Side-chain replacements in a minibinder against a DUF5655 domain protein

Target, a DUF5655 domain-containing protein from Micrococcaceae: MSWTVDRFFAGSPEALEVYREVSRIASSFGNVEERASKSQVSFRRRRGFAFLWRPGAYVRSEVPVVLSLALPYEAASPRFKQIAHPSPGMWMHHLEITDAGQVDATVAAWMRQAFDFAA

Starting binder, 89 residues: MIDLEALKEKLRELGISNVKVVSQEGDRVFATAEVDEDDPDKMRRILEGDKSTIRIDGVDYRVRVEPSPLEDEDGEEYIKAMIIVERIR

Computed backbone of the complex, before any changes:
Amino acid sequence: MSWTVDRFFAGSPEALEVYREVSRIASSFGNVEERASKSQVSFRRRRGFAFLWRPGAYVRSEVPVVLSLALPYEAASPRFKQIAHPSPGMWMHHLEITDAGQVDATVAAWMRQAFDFAA
Amino acid sequence: MIDLEALKEKLRELGISNVKVVSQEGDRVFATAEVDEDDPDKMRRILEGDKSTIRIDGVDYRVRVEPSPLEDEDGEEYIKAMIIVERIR
Repeated sequence: MSWTVDRFFAGSPEALEVYREVSRIASSFGNVEERASKSQVSFRRRRGFAFLWRPGAYVRSEVPVVLSLALPYEAASPRFKQIAHPSPGMWMHHLEITDAGQVDATVAAWMRQAFDFAA
Repeated sequence: MIDLEALKEKLRELGISNVKVVSQEGDRVFATAEVDEDDPDKMRRILEGDKSTIRIDGVDYRVRVEPSPLEDEDGEEYIKAMIIVERIR
């Protein structure tokens, strides 16, 4: 059975509202593909640049969704819960998001940078 | 500079095996742990190592482990255990 965005966010209207705002911003960049899988919803060009996933599937967490952004550098901001370095030349930045209002202009700018990095 | 073989052994004692070191930056080490994403018991056990303290050559380190989205070279998407090891003081 194929995964859909609705299936991925089933049971969390809060996470779905965050998805809608992230999707609106990503779509404005042009030529972005969305992919839903059992583990995540990704926003893609040549490769994935932004990822939504449910931390409660893995750890005890009340956070409905994490937005992860693949950047070519380690960004300095206290908003990131964690910055991982899963491969050379790429840092994955994790933003815990509890409501769509937190997807603001600063987040949109980071999303744009991730989009540009994925060219 | 952390002795990476000693680090992998200490991580194994915490239940974190198949560790691949990505980089060492000053007093931080970034690594990943290979897991079968269809094996929730393995991932859960690895994530239980989060916030552990380990000692290598008389120096204490904090281990942070958390899930992270990734994709492989073929575009396959999965969640992987990401590990950050950082010197305490």

The target site ran across a sheet, from Arg35, Gln40 and Arg44 past Phe51 and Trp53 to Lys81 and His94. Helical Tyr58 and the His85 to Pro88 loop bordered it. All structures and binding outcomes here came from prediction, with nothing measured in an assay. Each variant was compared with the reference, meaning the best design up to that point.

1. Looked at E77L, in binder strand 5. The prediction was enhanced binding. Glu77 had formed salt bridges with target Arg35 and Arg44, hydrogen-bonded to Ser42 and rested against Gln40. Leu77 instead packed against Arg35, Ser37, Gln40 and Ser42. Covering this polar patch with a nonpolar side chain probably cost less than stripping water from a carboxylate. This became the reference.

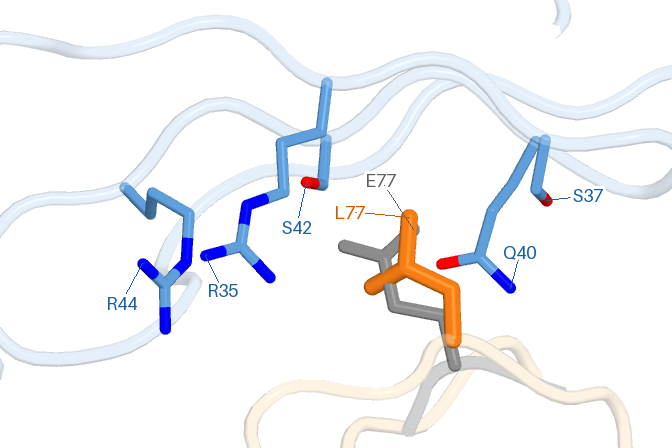
E77L near target Arg35, Ser37, Gln40, Ser42 and Arg44, with the old side chain gray, the new one orange and target residues blue. Throughout, dashed lines are the polar contacts of just the one model drawn; the description keeps to bonds found in a majority of the models.

2. With R28Y, R44M and L77R, the complex was predicted to form far less readily. No reliable pose emerged. In the reference, binder Arg28 paired with target Glu74, binder Arg44 grazed Tyr58, and Leu77 covered its patch. An arginine beside target Arg35 could have been repelled, but the three replacements were not separated.

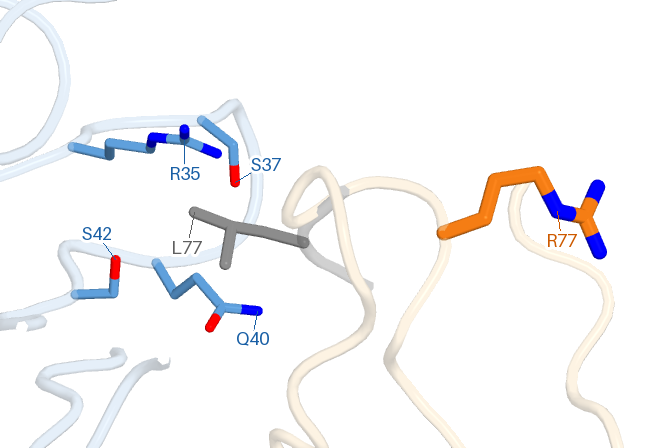
L77R laid onto the earlier pose, with target Arg35, Ser37, Gln40 and Ser42.

3. For variant M82S, predicted affinity was higher than the reference's. Met82, in strand 5, had pressed against target Ala84 and Pro86, which serine only brushed. The contacts did not explain the gain, though methionine may have crowded the spot. Ser82 was carried forward.

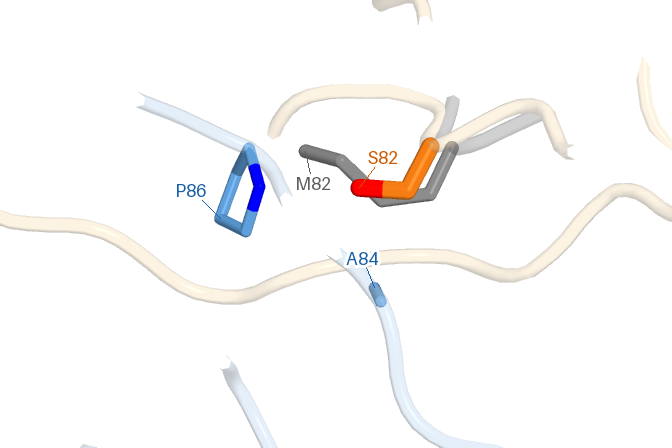
M82S beside target Ala84 and Pro86.

4. Next came E25A, R28Q and I79P, predicted to reduce binding sharply. The model found no convincing pose. Previously, Glu25 lay against target Trp91, Arg28 paired with Glu74, and Ile79 touched Ser39 and Tyr58. Proline lacks a backbone NH and could have disrupted strand 5, although any of the three might have contributed.

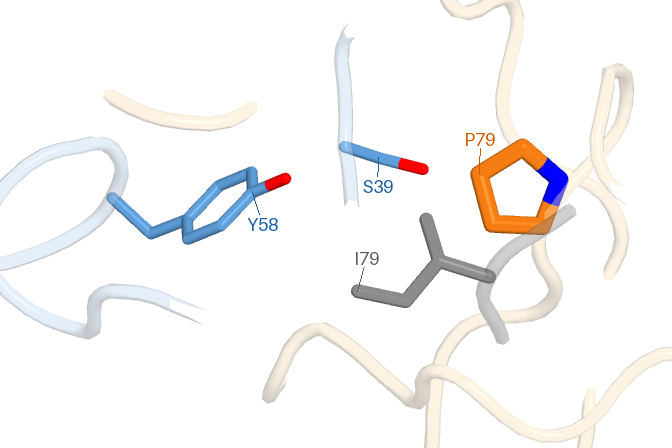
I79P with target Ser39 and Tyr58.

5. When the binder took S23A, R64D and G75P, the modelled complex formed much less readily. The pose shifted. Position 23 moved from the edge of target His85 onto Pro88, and Asp64 had no steady partner where Arg64 had neighboured Lys81. Gly75's backbone hydrogen bond to Arg35 gave way to Pro75 touching Ser37 and bonding to the Lys38 backbone. Proline's rigidity was a plausible but untested cause.

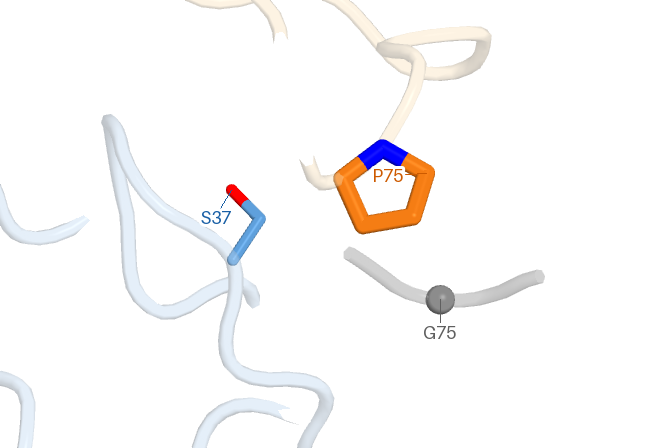
G75P near target Ser37, with the old binder laid onto the new pose.

6. Variant L77D had far lower predicted affinity. Aspartate kept only target Ser37 from leucine's patch, and Gln40 lost both its contact with binder Pro69 and its hydrogen bond to the Tyr78 backbone. Aspartate apparently offered neither leucine's nonpolar surface nor glutamate's reach to the arginines.

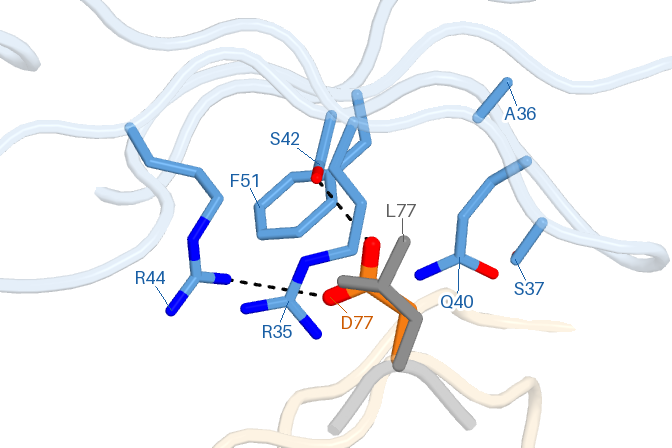
L77D among target Arg35, Ala36, Ser37, Gln40, Ser42, Arg44 and Phe51.

7. Tried V22Y, in strand 1, and the predicted effect was reduced binding. Valine had lain along target His85, Pro86, Ser87 and Pro88, while tyrosine lost His85. Binder Glu71 gained a salt bridge to Arg35 but left Arg47. The compact valine seemed to fit the loop better than a large ring.

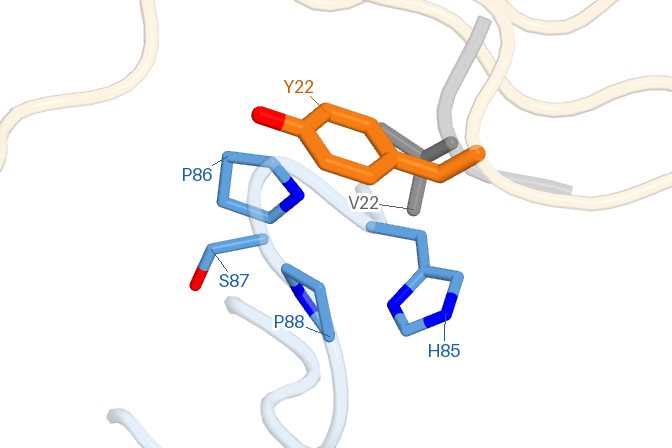
V22Y against target His85, Pro86, Ser87 and Pro88.

8. With E66M, in strand 4, the complex was expected to form about as readily. Methionine gave up the salt bridge to target Lys81, kept Gln82 and His94, and added Ala84. The binder's Pro67 backbone also bonded to His94. These gains may have offset the lost charge pair. The reference stayed.

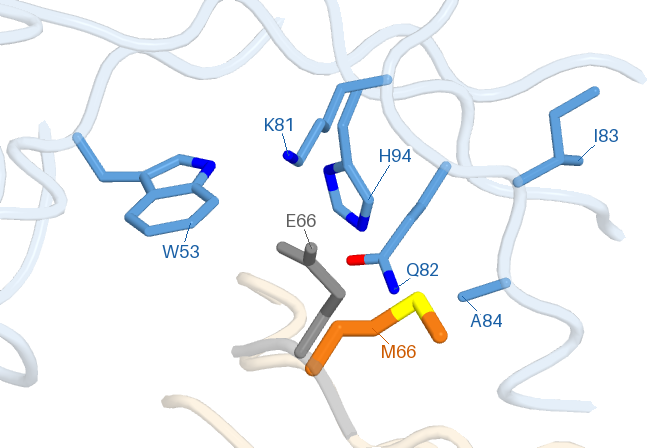
E66M with target Trp53, Lys81, Gln82, Ile83, Ala84 and His94.

9. For P40I, predicted affinity was far below the reference's. Pro40, in helix 2, had no steady target contact, and isoleucine only skimmed Tyr58. Elsewhere, binder Glu25 left Trp91 and Pro69 left Gln40, while Ser23 bonded to His85. Local contacts explained little, so proline may have mattered for shaping the binder's helix.

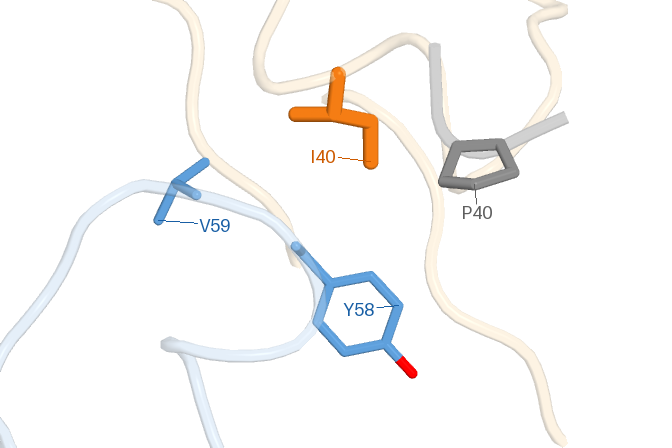
P40I near target Tyr58 and Val59, with the old binder laid onto the new pose.

10. Looked at I79T, which did essentially nothing to predicted binding. Isoleucine's packing against target Ser39 and Tyr58 became a hydrogen bond to Ser39. Both residues are beta-branched and suit strands, which may have made the exchange even. Ile79 stayed.

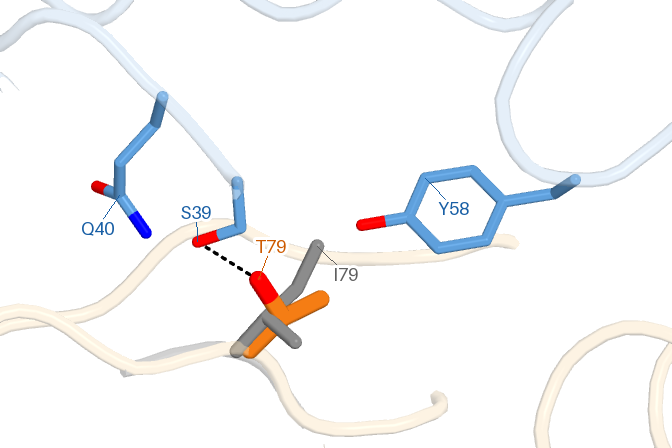
I79T with target Ser39, Gln40 and Tyr58.

11. Given E71W, G75W and L77H, the binder was predicted to form its complex far less readily. Trp71 lay against target Arg47, Met90 and Phe117, without glutamate's salt bridge to Arg44 or hydrogen bond to the Gly48 backbone. Trp75 lost the Arg35 bond. His77 kept Arg35 and made backbone bonds to Ser37 and Ser39, but left Gln40 and Ser42. Tyr78's bond to Gln40 also went. Together, the rings probably disturbed the fit of strands 4 and 5.

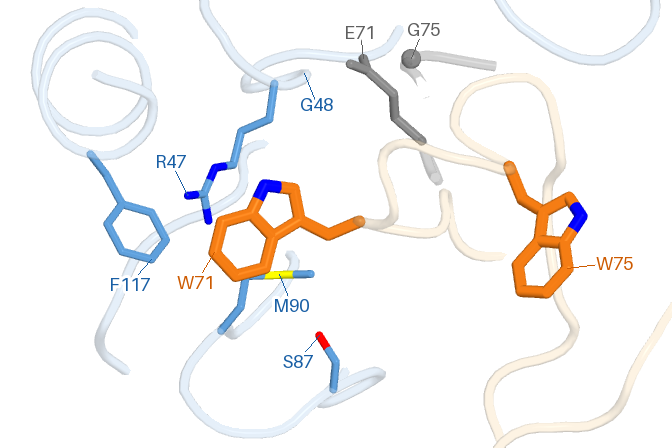
E71W and G75W with target Arg47, Gly48, Ser87, Met90 and Phe117, the old binder laid onto the new pose.

12. Variant R64K had similar predicted affinity. Arg64, in strand 4, sat near the like charge of target Lys81, whereas lysine leaned on Gln82. That repulsion may have been minor, and Arg64 stayed.

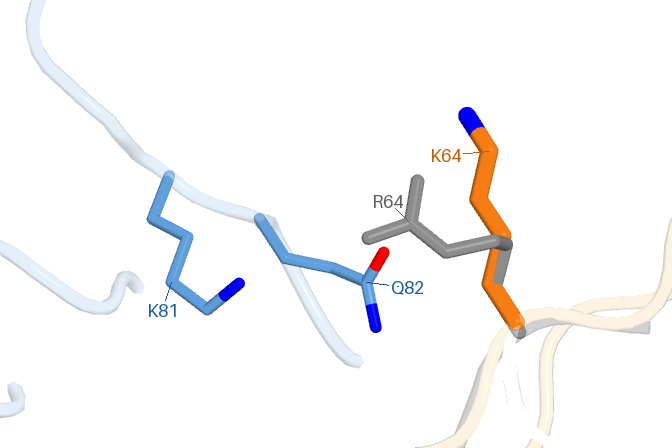
R64K beside target Lys81 and Gln82.

13. Then came E37D, L70G and V85A, together predicted to enhance binding. In a binder loop, Glu37's packing against target Lys38 and Ser39 became a backbone hydrogen bond from Asp37 to Lys38. Leu70 had touched Pro86, while glycine lightly met Gln40 and Phe51. Binder position 85 made no steady contact either way, and Glu25 gained a bond to target His85. Less bulk may have eased the fit, but none could be credited alone. All three were kept.

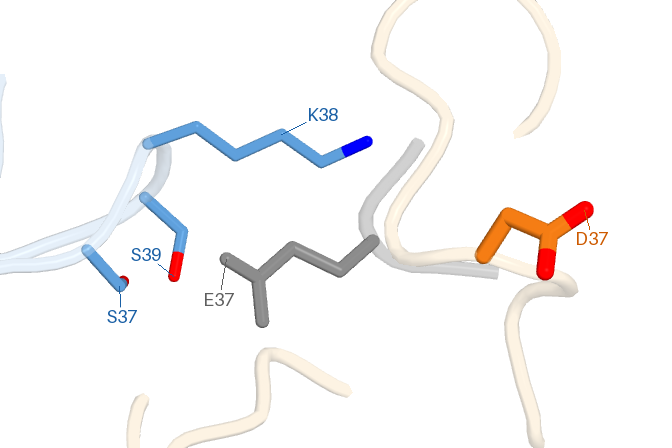
E37D with target Ser37, Lys38 and Ser39.

14. With E25L, P40L and Y78V, the modelled complex formed less readily. Leu25 kept target Trp91 but could not hydrogen-bond to His85. Leu40 touched Tyr58, as proline by then did, and Val78 preserved the backbone bond to Gln40. Binder Asp37 lost its bond to Lys38, Glu71 its bond to Gly48, and Leu47 its contact with Tyr58. Losing Pro40 was a suspect, given P40I, but was not isolated here.

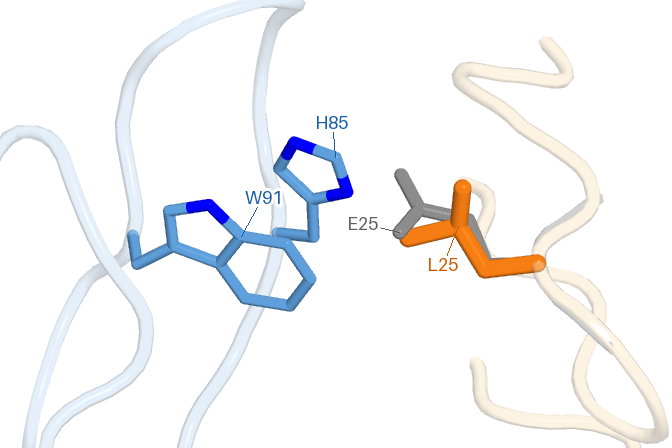
E25L beside target His85 and Trp91.

15. For the variant with S23E, S68V and Y78V, predicted affinity was higher. Glu23 packed against and hydrogen-bonded to target His85, which serine had only grazed, while Glu25 let go of His85 and Trp91. Binder Ser68 had hardly reached Ala84, Met92 and His94, whereas valine nestled against Ala84, Pro86 and Met92, plausibly suiting that nonpolar patch. Val78 kept the backbone bond to Gln40. Credit could not be divided, and the set became the reference.

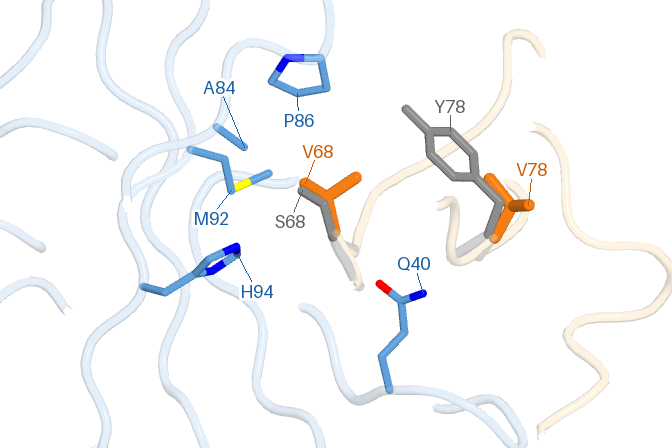
S68V and Y78V with target Gln40, Ala84, Pro86, Met92 and His94.

16. Tried D60E, in strand 4, with no real change in predicted binding. Neither acid made steady contact with the target, so the extra length presumably had nothing to act on. Asp60 stayed.

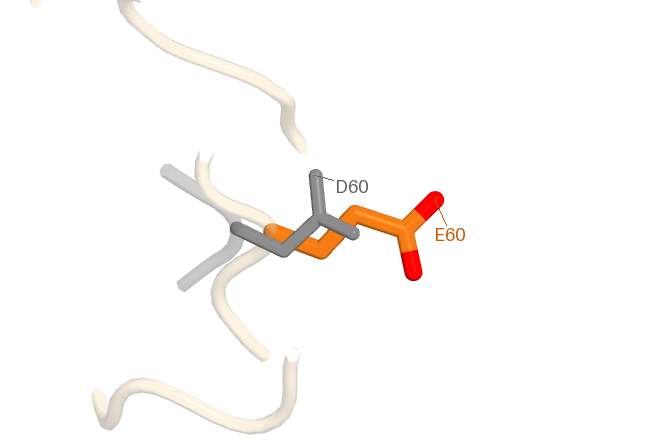
D60E, with no target residue close enough to draw.

17. With D41R, in helix 2, the complex was predicted to form about as readily. Neither residue engaged the target steadily, which probably explained why reversing the charge mattered little. Binder Asp38 stopped packing against Ser39. The reference stayed.

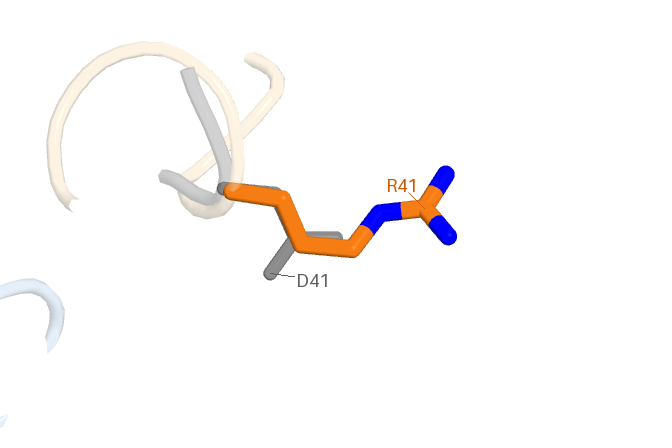
D41R, with no target residue near enough to show.

The best design overall was variant 15, carrying S23E, E37D, S68V, L70G, E77L, Y78V, M82S and V85A. Its predicted binding was far better than the start's, with a confidently modelled interface, though real binding remained unknown.

Final binder: MIDLEALKEKLRELGISNVKVVEQEGDRVFATAEVDDDDPDKMRRILEGDKSTIRIDGVDYRVRVEPVPGEDEDGELVIKASIIAERIR

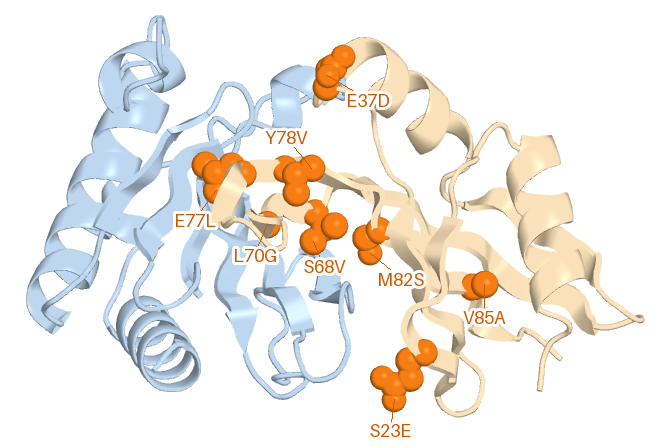
The whole final complex, target pale blue and binder pale orange, with side chains that differ from the start as orange spheres.

The predictions favored an interface carried by binder strands 4 and 5. The clearest side-chain preferences were leucine over either acid at 77, against target Arg35 to Ser42, and serine over methionine at 82, near Ala84 and Pro86. Compact Val22 suited the target's Pro86 loop, and Pro40 was best retained in the helix facing Tyr58. Val68 on the nonpolar patch, Gly70, Asp37 and Glu23 at His85 were favored only as parts of groups.

The final model also placed binder Pro67 and Pro69 against target Trp53, paired Arg28 with target Glu74 and Glu71 with target Arg44, and used the backbones of 70, 75 and 78 to bond to Gln40 and Arg35. Binder positions 41, 60, 64, 66 and 79 tolerated the single replacements tried. The predictions argued against aspartate at 77, tyrosine at 22 and isoleucine at 40 and, less certainly, against proline at 75 or 79 and large rings crowded into 71, 75 and 77.